# Side-chain swaps in a minibinder against a Rahnella phage tail termination protein

The target is a phage tail termination protein from Rahnella, possibly a single domain of it.

Target sequence: MTPSMHERFKQWITESGLIAGYKLQMYQWRQLTADKGTQRYAVIQPNGGTPVRNDLGSEFYILLMIVAGQNDVEQPALDAQAIINFTQANPFDDCLGYIENMDATPTPVFTEENRMVLRLQFRIVYGE

Starting binder sequence: SIKILSYEELKKKIDKQMELIKKGKVTKKEAIEFLHEMIRQYDALVEEAEQDPSKRKEAKERIRLIREFIRFLKKYGKKKLKNN

Predicted complex (target, then binder):
Amino acid sequence: MTPSMHERFKQWITESGLIAGYKLQMYQWRQLTADKGTQRYAVIQPNGGTPVRNDLGSEFYILLMIVAGQNDVEQPALDAQAIINFTQANPFDDCLGYIENMDATPTPVFTEENRMVLRLQFRIVYGE
Amino acid sequence: SIKILSYEELKKKIDKQMELIKKGKVTKKEAIEFLHEMIRQYDALVEEAEQDPSKRKEAKERIRLIREFIRFLKKYGKKKLKNN
């Protein structure tokens, strides 16, 4: 049960090396004071599940939010796809259990500063 | 579109898969394919129990088998699986 599933997810995604150029944040995106508009962020937050599925099994949901720099589209989109592909190739982890990305292709949203935001949802079946 | 396995059918398949994995006779690709089959069973069982409350107890028992298989993979997966 402890440590939390979002802490386990943080370890898993960090060890993948796929967010190495990203500032990792938990729960909420917070633009750093030193960020002149080029900083990339990876934000991990719990994304609640359905009560019925939680009653029957040990399912956990995680949202990974990729926040690009201003006018920075191509590489963050490729990085998001790489994370999806990595999850498909490695649908199991000895800390998390079964992991799947729930979206085939995330729809980008843009901030007022023209930062692309991609939301990747994951379902985890912990295995007890 | 998926046929839900009985408790005995599911247990037999899982026990055999775990035995083969312990003996090093399962590739990583084969184990992932089996894991996906188990997750499809898991999802079908949850959906069935959501639509018919009288089936929840039996669904929980079969879901438990699948969760035990996932726990087994957590212990043995990296060590016993290879691309062969």
């Amino acid at each position: 049960m402890t440590p939390s599933m979002h802490e386990r997810f943080k370890q898993w995604i960090t060890e993948s090396g796929l967010i190495a150029g990203y500032k990792l944040q938990m729960y909420q995106w917070r633009q750093l004071t030193a960020d002149k508009g080029t900083q990339r962020y990876a934000v991990i937050q719990p994304n609640g599940g359905t009560p019925v599925r939680n009653d029957l099994g040990s399912e956990f949901y995680i949202l990974l939010m990729i926040v690009a720099g201003q006018n920075d589209v191509e590489q963050p989109a490729l990085d998001a796809q790489a994370i999806i592909n990595f999850t498909q190739a490695n649908p199991f982890d000895d800390c998390l259990g079964y992991i799947e990305n729930m979206d085939a292709t995330p729809t980008p949203v843009f901030t007022e500063e023209n930062r692309m935001v991609l939301r990747l949802q994951f379902r985890i079946v912990y295995g007890e | 579109s998926i046929k839900i396995l009985s408790y005995e059918e599911l247990k037999k398949k899982i026990d055999k898969q775990m035995e083969l994995i312990k003996k090093g006779k399962v590739t990583k690709k084969e184990a992932i394919e089996f894991l996906h089959e188990m997750i499809r069973q898991y999802d079908a069982l949850v959906e069935e129990a959501e639509q018919d409350p009288s089936k929840r107890k039996e669904a929980k028992e079969r879901i438990r088998l699948i969760r035990e298989f996932i726990r087994f993979l957590k212990k043995y997966g990296k060590k016993k699986l290879k691309n062969n």

However plausible they seem, all the structures and binding effects described here are computed predictions, not measurements.

## Step 1. Position 32

Asparagine in place of the binder's Ile32 is predicted to be neutral. Isoleucine, on helix 2, rests against Pro91 in a target loop. Asparagine keeps that contact and adds a hydrogen bond to the backbone of target Ala89, which may just repay the cost of sheltering a polar group from water. The starting design remains the parent sequence.

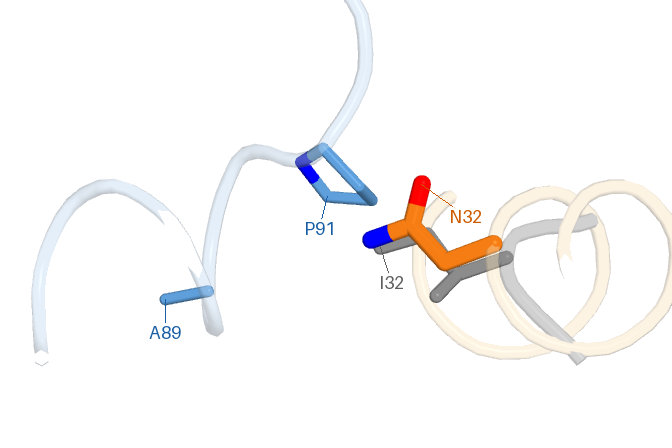
Asparagine in place of Ile32 beside target Ala89 and Pro91, with the old side chain gray, the new one orange and target residues blue. Throughout, dashed lines are the polar contacts of just the one model drawn; the text follows the consensus of the predictions, so the two can differ.

## Step 2. Positions 50, 73 and 74

With phenylalanine in place of the binder's Glu50 and tyrosines in place of Leu73 and Lys74, predicted binding is much weaker. In the parent sequence, Glu50 only grazes target Arg53, while Leu73 and Lys74, on helix 3, both lean on target Phe92. Lys74 also meets target Asp94 and Gly97 and hydrogen-bonds to the Tyr126 backbone. The variant cannot be placed reliably on the target, so crowding by the new rings is only a conjecture. All three swaps are dropped.

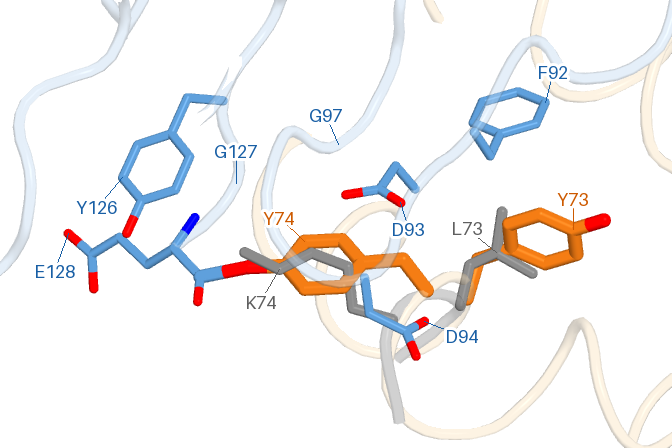
Tyrosines in place of Leu73 and Lys74, with target residues including Phe92, Asp94, Gly97 and Tyr126.

## Step 3. Position 77

Serine in place of the binder's Gly77 leaves the modelled interaction about as strong as before. Glycine makes no lasting contact, whereas serine reaches target Phe92. Nearby, the binder's Lys74 loses touch with target Gly97, so the small gain may be offset. The parent sequence keeps glycine.

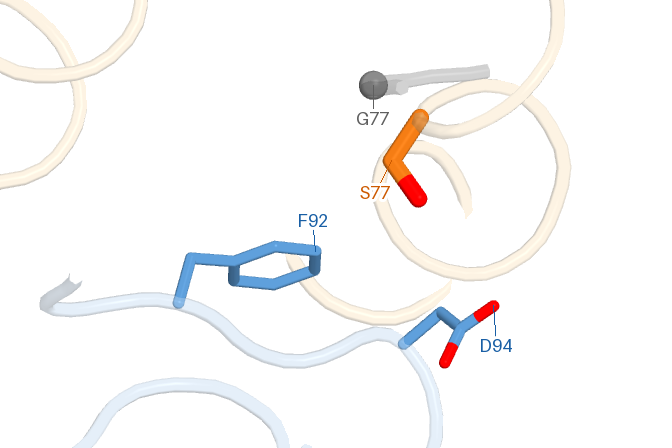
Serine in place of Gly77, with target Phe92 and Asp94.

## Step 4. Position 67

Leucine in place of the binder's Arg67 is predicted to improve binding. Arginine, on helix 3, hydrogen-bonds to target Ser58 and lies against Glu128. Leucine instead fits against target Ser58 and Gly127, and the binder's Tyr42 gains a hydrogen bond to the Ser58 backbone. A compact nonpolar group probably suits these small loop residues because it covers them without confining a long, charged chain. This variant becomes the parent sequence.

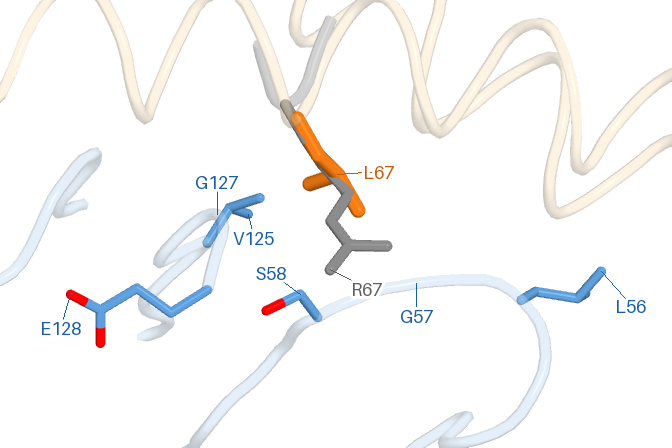
Leucine in place of Arg67, with target residues including Ser58, Gly127 and Glu128.

## Step 5. Position 57

Glutamate in place of the binder's Lys57 has no appreciable effect on predicted binding. Neither side chain makes sustained contact with the target from this point on helix 3, which likely explains why a full charge reversal is tolerated. Lysine stays.

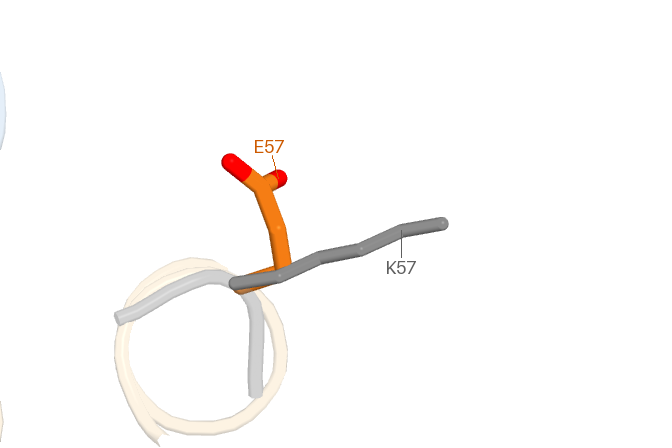
Glutamate in place of Lys57, with no target residue near enough to be drawn.

## Step 6. Positions 49, 60 and 74

The binder takes glutamate in place of Ala49, leucine in place of Lys60 and glutamate in place of Lys74, and becomes a far poorer predicted binder. In the parent sequence, Ala49 touches target Leu56, and Lys60 and Lys74 form salt bridges with target Asp55 and Glu128, respectively. No dependable model of the new complex emerges. Removing both lysines and adding acids near an already acidic surface is a plausible cause, though the swaps cannot be judged separately. None is kept.

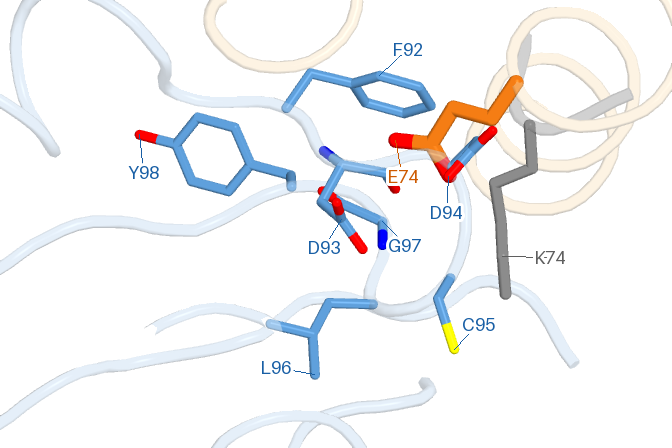
Glutamate in place of Lys74, with the variant laid onto the earlier design's pose near target residues including Phe92, Asp93, Asp94 and Gly97.

## Step 7. Positions 35, 60 and 73

Together, alanine in place of the binder's Leu35, serine in place of Lys60 and isoleucine in place of Leu73 are predicted to be strongly deleterious. Leu35 spans the target's Phe92 and Tyr98 rings, but alanine reaches only Phe92. Serine gives up lysine's salt bridge and backbone hydrogen bond with target Asp55. Ile73 still meets Phe92, yet the neighbouring Lys74 loses both that ring and its bond to the target's Tyr126 backbone. The damage may be cumulative, and the parent sequence stands.

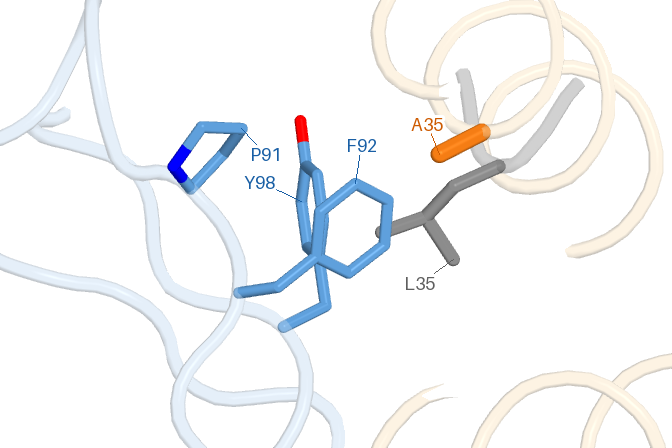
Alanine in place of Leu35, with target Pro91, Phe92 and Tyr98.

## Step 8. Position 74

With arginine in place of the binder's Lys74, the modelled interaction gets stronger. Both side chains lie along target Phe92, Asp94 and Gly97, bond to the Tyr126 backbone and sit near the like-charged Arg8. Arginine gives up the salt bridge with target Glu128 but hydrogen-bonds to that residue's backbone, and adds packing and further hydrogen bonding with Tyr126. Its flat guanidinium group can donate in several directions, which probably suits this cluster of acceptors. Arg74 joins Leu67 in the parent sequence.

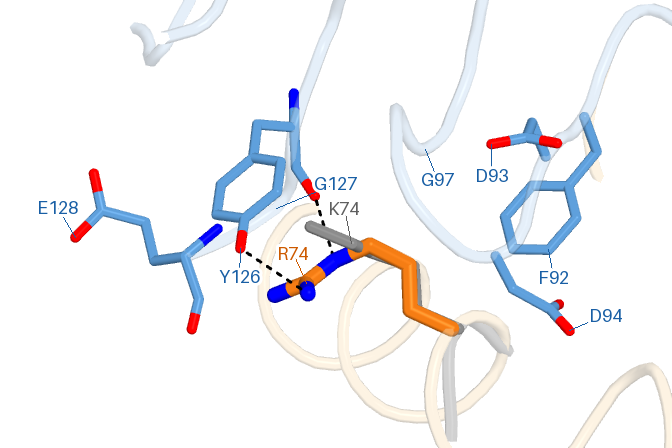
Arginine in place of Lys74, with target residues including Phe92, Asp94, Tyr126 and Glu128.

## Step 9. Position 49

Leucine in place of the binder's Ala49 is predicted to be neutral. The larger side chain trades contact with target Leu56 for Val52. The binder's Glu50 gains a hydrogen bond to target Thr50, while its Tyr42 loses contacts with target Gly57 and Ser58. Extra bulk seems to redistribute the packing without improving it, and alanine is retained.

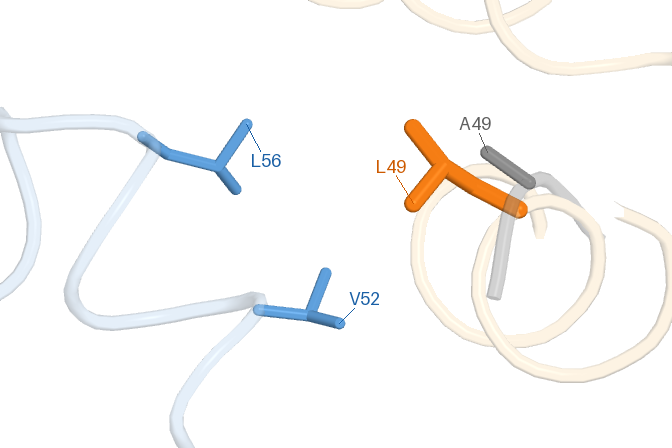
Leucine in place of Ala49, with target Val52 and Leu56.

## Step 10. Position 56

Predicted binding hardly changes with glycine in place of the binder's Arg56. Arginine, on helix 3, forms a salt bridge with target Asp55 and lies against target Leu56. Glycine does neither, although the binder's Lys60 now covers that leucine. The salt bridge may be worth little because water competes well for charged groups. The swap is not adopted.

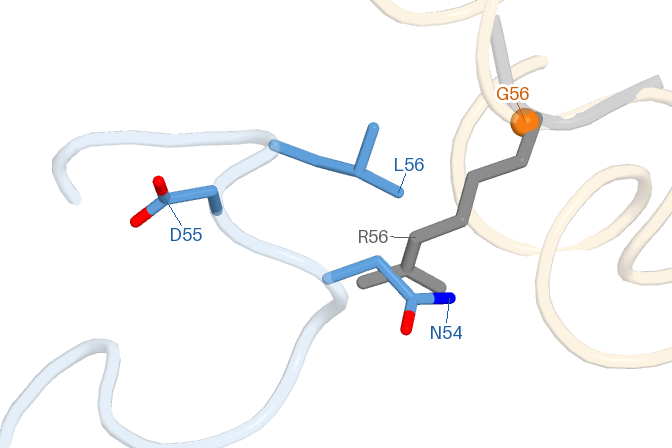
Glycine in place of Arg56, with target Asn54, Asp55 and Leu56.

## Step 11. Positions 28, 32 and 71

Arginine in place of the binder's Lys28, valine in place of Ile32 and lysine in place of Arg71 yield a predicted binder comparable to the parent sequence. Where Lys28 only brushes target Asn90, arginine hydrogen-bonds to it and to the Ala89 backbone. Valine preserves the contact with target Pro91, while Lys71 loses arginine's bond to the target's Glu128 backbone. Gains and losses may cancel, and the swaps are left behind.

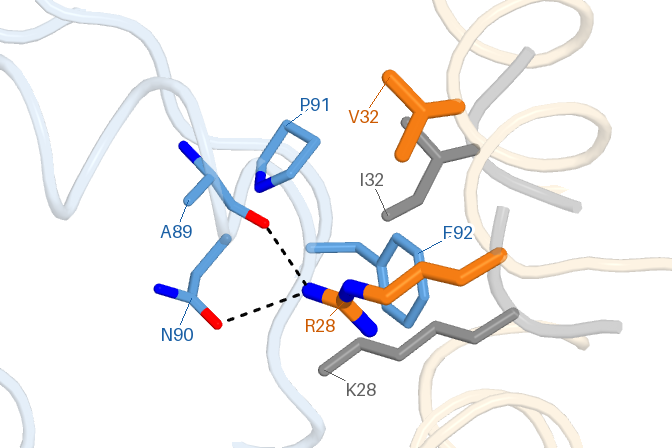
Arginine in place of Lys28 and valine in place of Ile32, with target Ala89, Asn90, Pro91 and Phe92.

## Step 12. Position 39

Methionine in place of the binder's Ile39 is predicted to neither improve nor impair binding. Isoleucine, on helix 2, touches Tyr98 and Val125 on the target's strands, whereas methionine touches only Tyr98. Nonpolar cover for the ring may matter more than the exact shape that provides it. Isoleucine stays.

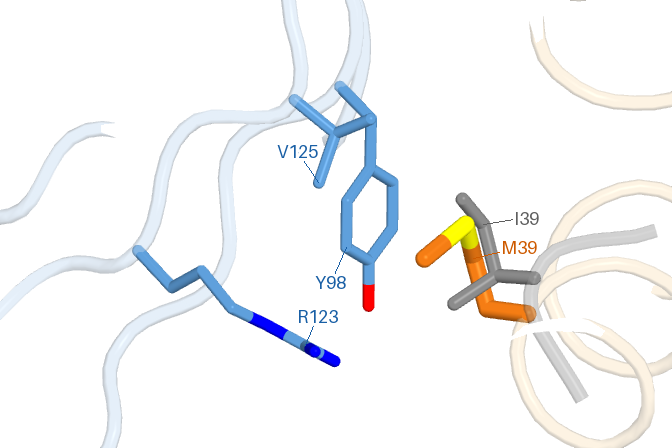
Methionine in place of Ile39, with target Tyr98, Arg123 and Val125.

## Step 13. Position 60

Arginine in place of the binder's Lys60 makes little difference to predicted binding. Lysine only skims target Asp55 and Leu56 in the current parent sequence, and arginine forms a salt bridge with Asp55. As step 10 suggests, pairing a charge with this aspartate seems to bring little reward. The parent sequence is unchanged.

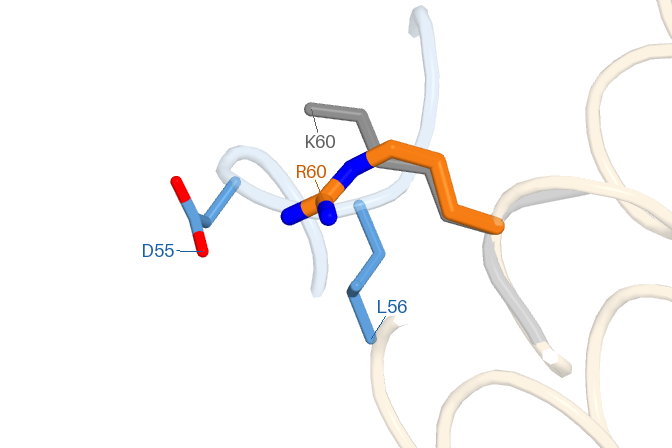
Arginine in place of Lys60, with target Asp55 and Leu56.

## Step 14. Positions 35, 39 and 78

Valine in place of the binder's Leu35, threonine in place of Ile39 and glutamate in place of Lys78 are predicted to impair binding severely. Valine still touches target Phe92 and Tyr98, and threonine keeps Tyr98 but loses Val125. Glutamate puts a negative charge beside target Asp94, which lysine only grazed. Because Val125 contact also disappears in the neutral step 12, thinner nonpolar cover and charge repulsion are likelier explanations, though neither is isolated. The swaps are discarded.

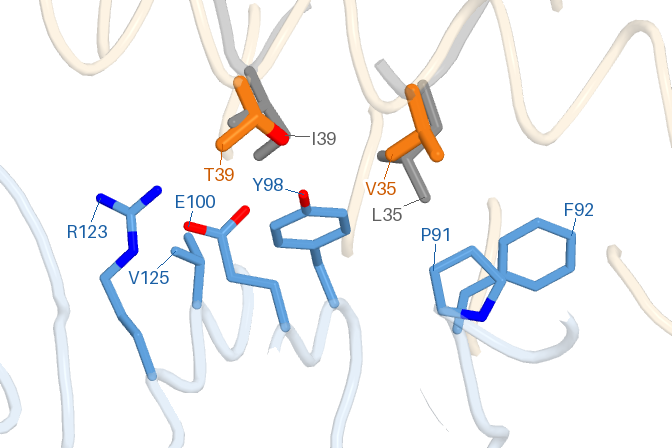
Valine in place of Leu35 and threonine in place of Ile39, with target residues including Phe92, Tyr98 and Val125.

## Step 15. Position 56

Alanine in place of the binder's Arg56 is predicted to be neutral. The salt bridge with target Asp55 disappears, and only a glancing contact with target Leu56 remains. Like glycine, alanine suggests that arginine contributes little here. It is not carried forward.

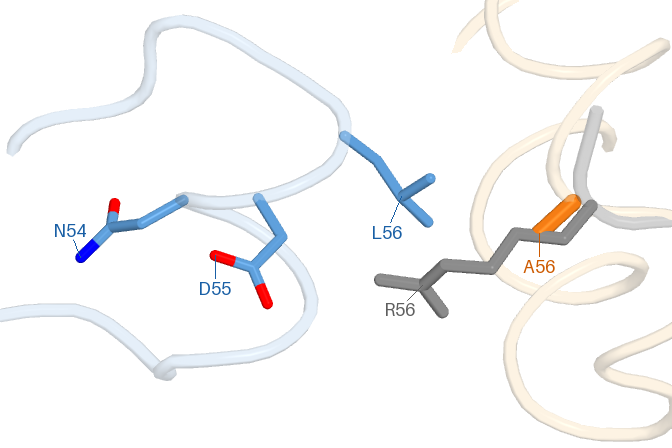
Alanine in place of Arg56, with target Asn54, Asp55 and Leu56.

## Step 16. Positions 56, 77 and 80

Tyrosine in place of the binder's Arg56, serine in place of Gly77 and isoleucine in place of Lys80 are together predicted to be beneficial. Tyrosine exchanges the salt bridge with target Asp55 for a hydrogen bond and still lies against target Leu56. Positions 77 and 80, previously without stable contacts, now both meet target Phe92, and Ser77 bonds to the target's Asp94 backbone. The binder's Ala31 and Ile32 also close on Phe92, while its Ile39 and Tyr42 lose target Val125.

Fuller enclosure of Phe92 is a plausible source of the gain, but no single swap can be credited, and Ser77 alone is neutral in step 3. All three enter the parent sequence.

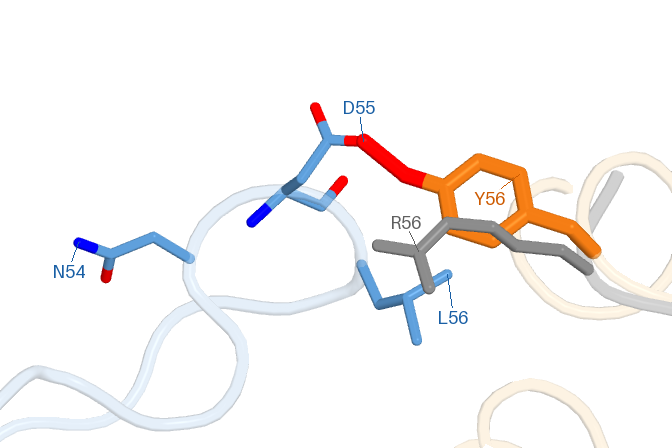
Tyrosine in place of Arg56, with target Asn54, Asp55 and Leu56.

## Step 17. Position 63

With histidine in place of the binder's Ile63, the modelled interaction gets much weaker. Both residues touch target Leu56, and histidine even adds a hydrogen bond to its backbone. Farther away, however, the binder's Ala31 and Ile32 lose target Phe92, and its Lys28 loses a bond to the target's Ala89 backbone. A polar ring may fit poorly here and shift the binder, though the local contacts do not explain so large a loss. Isoleucine is retained.

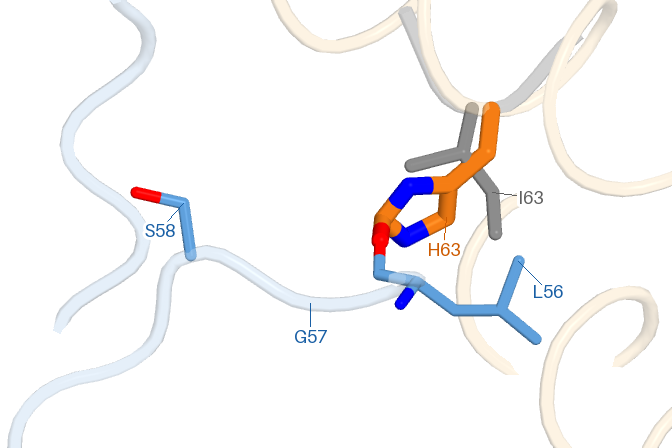
Histidine in place of Ile63, with target Leu56, Gly57 and Ser58.

## The resulting design

The best design comes from step 16 and carries Tyr56, Leu67, Arg74, Ser77 and Ile80. It is a far better predicted binder than the starting design, and its interface is modelled with confidence.

Final binder sequence: SIKILSYEELKKKIDKQMELIKKGKVTKKEAIEFLHEMIRQYDALVEEAEQDPSKYKEAKERIRLILEFIRFLRKYSKKILKNN

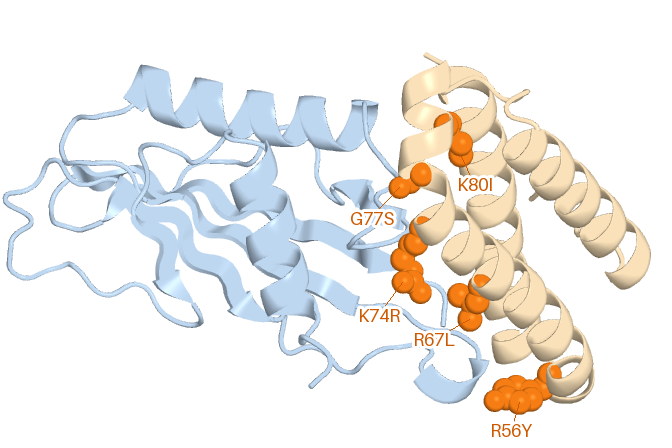
The whole final complex, with the target pale blue, the binder pale orange and side chains that differ from the start as orange spheres.

## What the predictions favor

The predictions favor a largely nonpolar enclosure for target Phe92, built from binder positions 31, 32, 35, 73, 77, 80 and 81. Leu35 and a sizeable nonpolar residue at 39 cover target Tyr98. Along helix 3, the models favor isoleucine over histidine at 63, against target Leu56, and leucine over arginine at 67, against the target's small loop residues. The binder's Ile70 continues this surface over target Gly97, Val125 and Gly127.

Among polar groups, the clearest predicted preference is for arginine at binder position 74, bonding to target Tyr126. The binder's Tyr42 hydrogen-bonds to target Ser58 and Glu59, and its Asp43 pairs with target Arg53 and Arg123, although neither position is tested by a swap. Salt bridges to target Asp55 appear optional.

The predictions argue against histidine at binder position 63. Less certainly, since the evidence comes from combined swaps, they disfavor shrinking Leu35, placing tyrosines at 73 and 74, and putting acids at 74 or 78 near target Asp94.